# Tuning a minibinder against an Epilithonimonas sorting-domain protein

The binder covers a face of beta strands and adjoining loops, where exposed tyrosine, methionine, isoleucine and valine side chains lie among threonines and lysines. This surface belongs to a Por secretion system C-terminal sorting domain-containing protein from Epilithonimonas. All structures and binding effects here are computed, not measured.

Target sequence: MVTLAADNSGKNGILIYKDNENFIVKSENNLDEVSVYDTVGRLIYISKNAKKEVLINKNNLPEGMYIIKAISRNTTITKKVLK

Starting binder, a helical protein of 94 residues: NEDDEDEEELYIFEDDTDEGIFRQMKRNRARVVLRSRLRARGAKGVKSIVKRLVPKVMKKFAKLDEEAISNTKKFQKLMKKVDKQVDKILAKIQ

Predicted complex (target, then binder):
């Protein structure tokens, strides 16, 4: 089941959500950076590829909260996501 | 148990702005590193000591770090500085 966050779709068309296997970041424009932190600021994942979709496999991550940061066209959006 | 309460605190993000989220991550880092260092020393009352000392660590980092929010390398360096400040504060209470 996918939980849709409407406020994320209003920021430069960046959508952050999850499915059973991945955190998912989609954007209308190229994503300059996508990064994932745990709640204590440890960097878990970073991608700097100019893509419109980033999938971050979460199967090996501990249960808990993660902070997903996405940067596109000088806009930074940050969202808390539970695994 | 004290560990359960400490873990819950790591999920409390009262301010959903970018600044608030990053500030809370800094505070959480200080909390976890303090706890780890104190337990390694065999300290008692670790939860109470951590609660008292987190504000002292955070005082050095009270300013908003806008560049760290948008720059992952600067944020990672900032987390290392939090660790060093914990070590400084713990050295003072020997």
């Amino acid at each position: 089941m996918v939980t849709l966050a409407a406020d994320n779709s209003g920021k430069n068309g960046i959508l952050i959500y999850k499915d059973n296997e991945n955190f998912i970041v989609k954007s209308e424009n190229n994503l300059d950076e996508v990064s994932v932190y745990d709640t204590v600021g440890r960097l878990i994942y970073i991608s700097k590829n100019a893509k419109k979709e980033v999938l971050i496999n979460k199967n090996n991550l501990p249960e808990g909260m993660y902070i997903i940061k996405a940067i596109s066209r000088n806009t930074t959006i940050t969202k808390k996501v539970l695994k | 148990n004290e560990d359960d309460e400490d873990e819950e605190e790591l999920y409390i993000f009262e301010d959903d702005t970018d600044e608030g989220i990053f500030r809370q991550m800094k505070r959480n880092r200080a909390r976890v590193v303090l706890r780890s260092r104190l337990r390694a020393r065999g300290a008692k009352g670790v939860k109470s000591i951590v609660k008292r000392l987190v504000p002292k660590v955070m005082k050095k980092f009270a300013k908003l770090d806008e560049e760290a929010i948008s720059n992952t390398k600067k944020f990672q360096k900032l987390m290392k500085k939090v660790d060093k400040q914990v070590d400084k504060i713990l050295a003072k209470i020997q």

Each variant is made from, and compared with, the incumbent, the best design so far. Mutated residues are always the binder's, and the partners they touch are the target's.

Variant 1. R29Q replaces an arginine near the target's like-charged Arg42, and F75Y alters a ring resting on Tyr37 and Gly41. The pair is predicted to diminish binding greatly. No reliable pose emerges. Relieving repulsion seems harmless, so the added hydroxyl is the likelier cause, though neither mutation is tested alone.

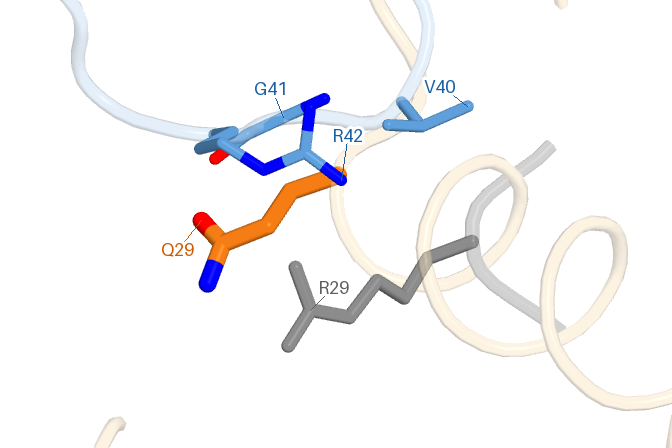
R29Q on the incumbent's pose near target Val40, Gly41 and Arg42, with the old side chain gray, the new one orange and target residues blue. Only one of the repeated predictions is pictured each time, with dashes for its possible hydrogen bonds; the discussion ignores those that don't recur across predictions.

Variant 2. D18N changes a hydrogen-bond partner of target Thr78. T72R replaces a threonine that hydrogen-bonds to Glu33, Tyr37 and Lys69 and touches Leu43 and Ile46. Predicted binding diminishes. Asn18 keeps its bond and adds others to the target backbone, whereas Arg72 retains only Ile46 and approaches Lys48. Lost hydrogen bonds and charge repulsion at position 72 probably outweigh any gain.

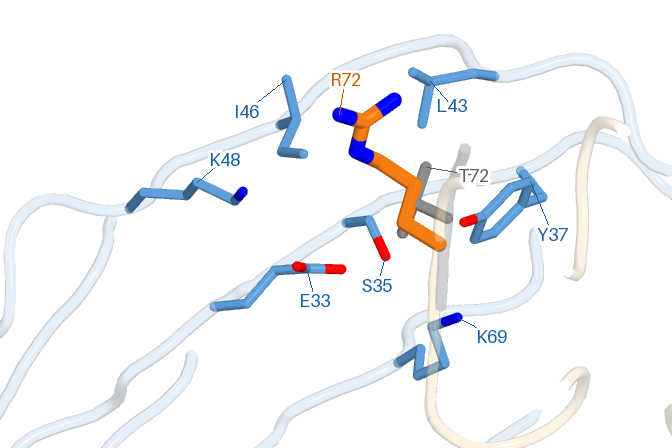
T72R among target Glu33, Tyr37, Ile46, Lys48 and Lys69.

Variant 3. F13H alters a loop residue nestled against target Thr39, Met65, Ile67 and Lys80, while F75V removes the ring over Tyr37 and Gly41. Modelled binding diminishes sharply, and the binder cannot be placed with confidence. A more polar ring and a shorter side chain plausibly weaken both hydrophobic patches.

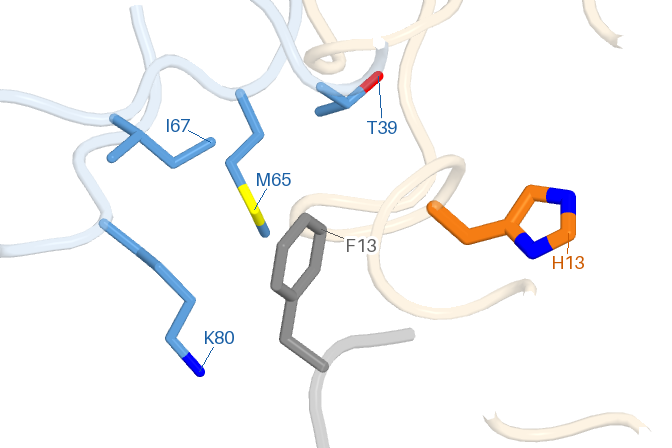
F13H on the incumbent's pose, with target Thr39, Met65, Ile67 and Lys80.

Variant 4. L10P changes a first-helix contact with target Val40, F13K replaces the ring on Met65 and Ile67, and F22N alters a residue with no steady partner. Together they are predicted to diminish binding severely. No dependable pose results; proline may disrupt the helix, and lysine may suit the hydrophobic patch poorly.

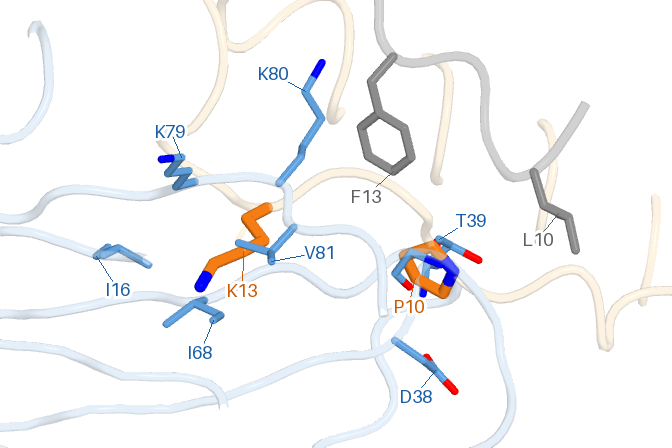
F13K and L10P on the incumbent's pose, near target Thr39, Met65 and Lys80.

Variant 5. L10Y enlarges the leucine on target Val40, M25N replaces a methionine lying across Tyr37, Gly41 and Ile67, and N28S shortens a hydrogen-bond partner of the Thr39 backbone. Computed binding diminishes greatly. The pose is uncertain, but polar asparagine seems a poor substitute for methionine in mid-interface.

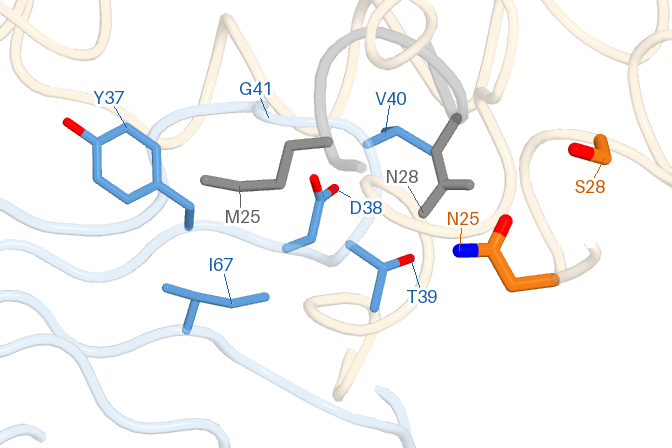
M25N and N28S on the incumbent's pose, with target Tyr37, Thr39, Gly41 and Ile67.

Variant 6. D18A removes the group bonded to target Thr78, and S70D puts a charge where serine grazes Lys69, Ile71 and Thr76. This is expected to diminish binding greatly. The binder shifts, leaving Asp70 near target Gly41 and Arg42. Binder Phe22 and Arg29 find new packing, but Ile69 loses its backbone bond to target Lys69, and Thr72 its bonds to Glu33 and Tyr37, apparently a poor exchange.

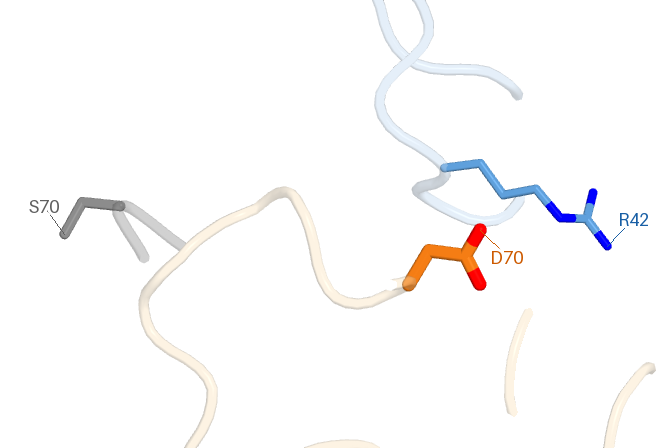
S70D near target Arg42, with the incumbent laid onto the variant's pose.

Variant 7. Y11I replaces a tyrosine on target Thr39, Gly64 and Met65, F13W enlarges the nearby ring, and T72V removes the hydroxyl at Glu33, Tyr37 and Lys69. Predicted binding diminishes steeply. Trp13 and Val72 keep their packing but lose their hydrogen bonds, while binder Ile11 and Leu10 lack steady contact. Valine mimics threonine's shape, hinting that shape alone is insufficient, although the loosened first helix may matter too.

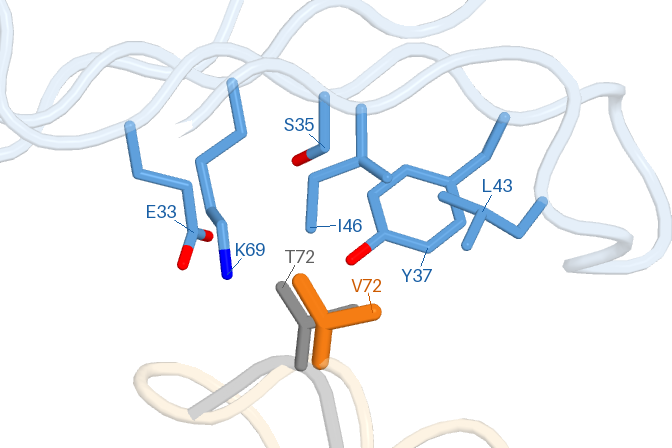
T72V among target Glu33, Tyr37, Leu43, Ile46 and Lys69.

Variant 8. Y11M, N28V and F75S change residues touching target Met65, Thr39 and Tyr37, respectively. The combination is predicted to diminish binding greatly. No trustworthy pose remains, perhaps because two aromatic surfaces and a side-chain hydrogen bond disappear together.

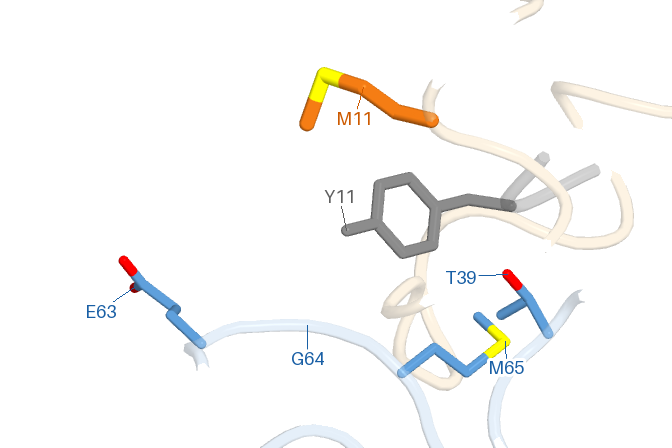
Y11M on the incumbent's pose, beside target Thr39, Glu63, Gly64 and Met65.

Variant 9. L10R and N28E introduce charges at two positions touching target Val40, the latter also bonded to the Thr39 backbone. Modelled binding diminishes sharply, with no reliable placement. Charged groups are costly to strip of water, which may make them poor neighbours for this valine.

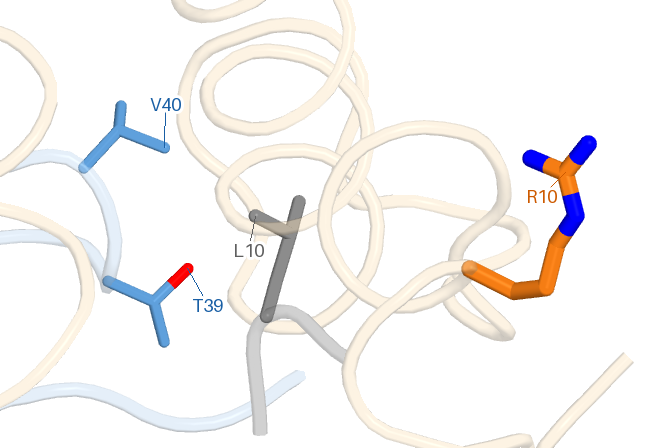
L10R on the incumbent's pose, beside target Thr39 and Val40.

Variant 10. D16W replaces a loop aspartate salt-bridged to target Lys80, and D18Y replaces the partner of Thr78. These mutations are expected to diminish binding severely. The pose is unresolved; bulky rings probably cannot reproduce those short polar links.

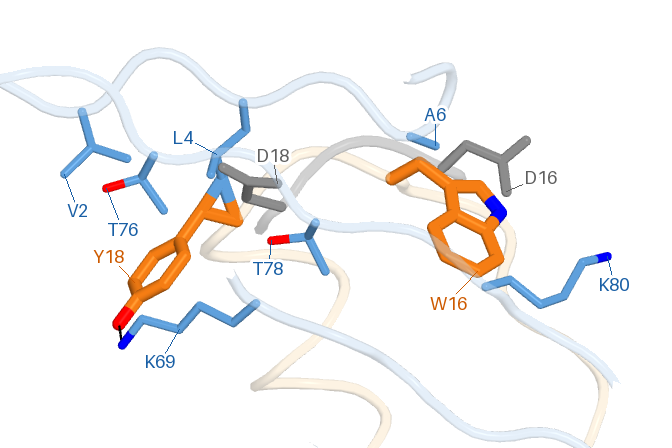
D18Y and D16W, with target residues including Thr76, Thr78 and Lys80.

Variant 11. D18T changes the second-helix partner of target Thr78, while V46I alters a third-helix residue without steady target contact. The pair is predicted to boost binding and is carried forward in the new incumbent. Thr18 keeps the hydrogen bond and also rests against Thr78, while binder Ile46 still has no steady partner. Threonine's pairing of hydroxyl and methyl groups may explain the gain, but V46I could contribute.

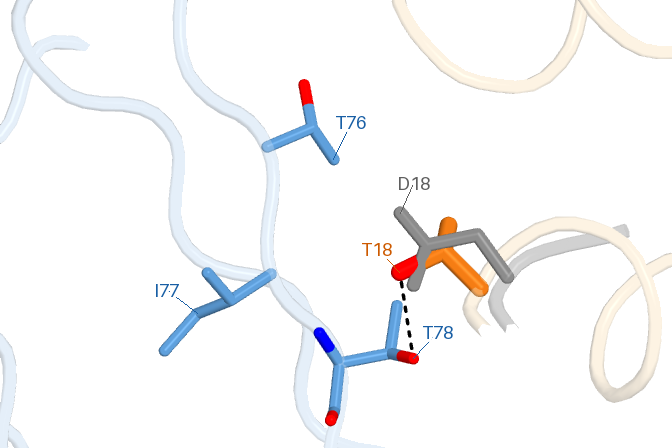
D18T beside target Thr76, Ile77 and Thr78.

Variant 12. L10A trims the leucine on target Val40, K26L changes a residue without steady contact, and S70I replaces the serine grazing Lys69 and Ile71. Predicted binding is essentially unchanged, so the incumbent stays. Ala10 loses Val40, Ile70 makes a backbone hydrogen bond to Lys69, and binder Phe22 reaches Tyr37. Binder Met79 replaces Phe75 against target Gly41. Gains and losses may cancel, and Leu10 appears dispensable here.

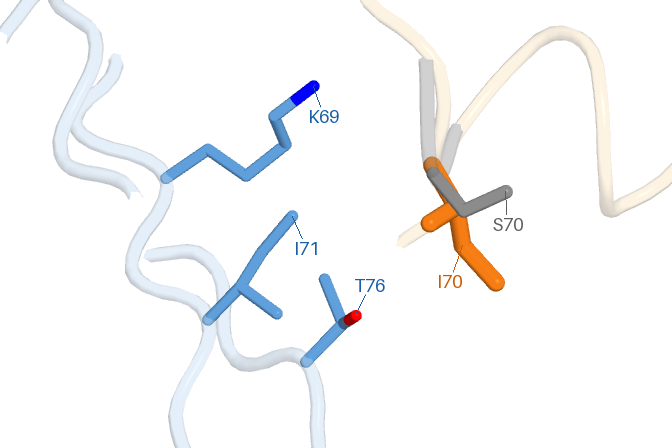
S70I beside target Lys69, Ile71 and Thr76.

Variant 13. F13L replaces the ring on target Met65 and Ile67, D16H removes the charge paired with Lys80, and M79F enlarges a residue skimming Val40 and Gly41. Computed binding diminishes greatly. Phe79 settles onto both residues, but Leu13 only brushes Lys80, His16 only brushes Thr78, and binder Leu10, Tyr11 and Thr72 lose some packing. The binder's loop seems to be an anchor that this new contact cannot replace.

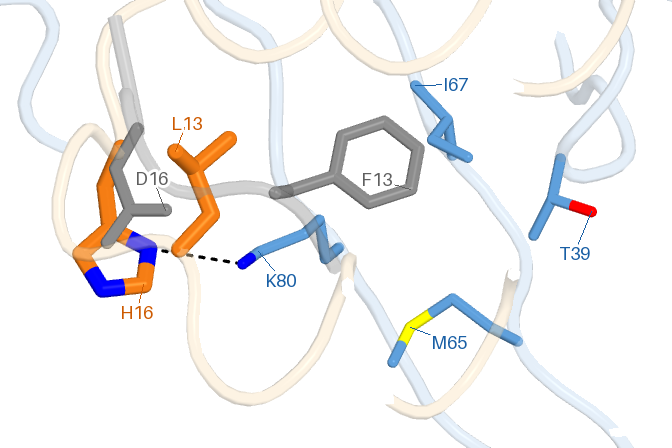
F13L and D16H near target Thr39, Met65, Ile67 and Lys80.

Variant 14. D3E in the first helix, A40K in the second and A62K in a loop change residues with no steady target contact. They are predicted to boost binding, and all three join the incumbent. None gains a steady partner, but binder Phe22 now meets target Tyr37, and binder Gln76 hydrogen-bonds to the Gly41 backbone. The effect may be indirect; the contacts do not reveal how it arises.

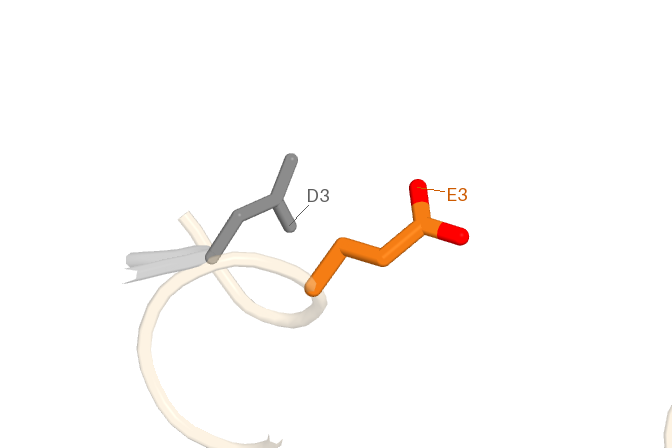
D3E, with no target residue close enough to draw.

Variant 15. I21W enlarges a residue fitted against target Ile67, Thr78 and Lys80, F22M removes the ring on Tyr37 and Lys69, and T72V removes the hydroxyl at Glu33, Tyr37 and Lys69. Expected binding diminishes sharply, leaving no convincing pose. Crowding by tryptophan and lost hydrogen bonds are both plausible causes.

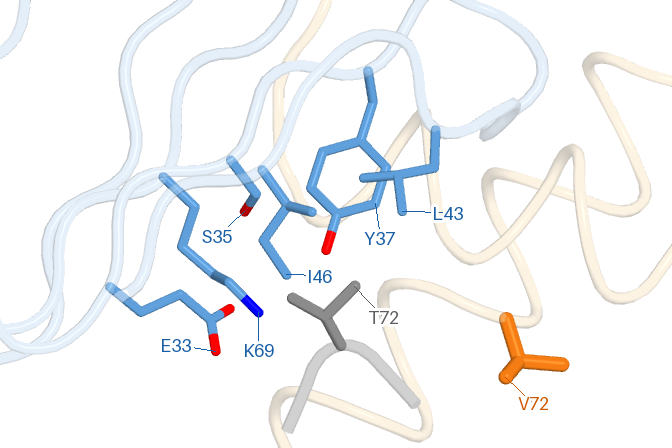
T72V on the incumbent's pose, among target Glu33, Tyr37, Leu43, Ile46 and Lys69.

Variant 16. In the fourth helix, A68W changes a residue without steady contact, and S70T alters the serine skimming target Lys69, Ile71 and Thr76. Predicted binding holds about level, and the incumbent remains. Trp68 finds no partner, while Thr70 leans on Thr76, a contact that apparently adds little.

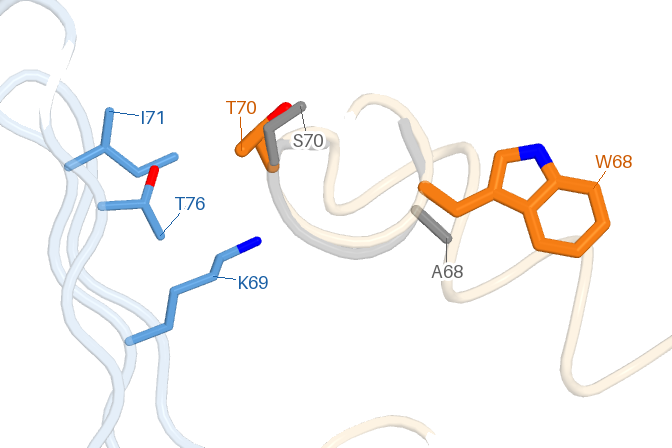
S70T and A68W, with target Lys69, Ile71 and Thr76.

The best design overall is variant 14, carrying D3E, D18T, A40K, V46I and A62K. Together these are predicted to boost binding greatly over the start, with a confidently modelled interface.

Final sequence: NEEDEDEEELYIFEDDTTEGIFRQMKRNRARVVLRSRLRKRGAKGIKSIVKRLVPKVMKKFKKLDEEAISNTKKFQKLMKKVDKQVDKILAKIQ

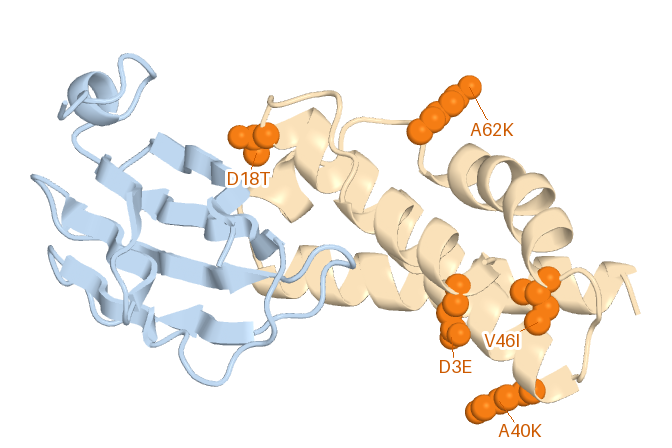
The final complex, with the target pale blue, the binder pale orange and mutated side chains as orange spheres.

The predictions favor hydrophobic cover for this target's central patch, although no mutation is tested alone. Aromatic binder residues Tyr11 and Phe13 cover target Met65, aliphatic Ile21 and Met25 cover Ile67, and the rings of Phe22 and Phe75 meet Tyr37. Around them, compact polar binder residues are favored: Asp16 for target Lys80, Thr18 for Thr78, Asn28 for the Thr39 backbone, and Thr72 for Glu33, Tyr37 and Lys69. Binder positions 10, 68 and 70 tolerate some uncharged replacements. The predictions argue against shrinking the central hydrophobic residues or making them polar, putting bulky groups at the short polar links, and adding charge at binder positions 10, 28, 70 or 72.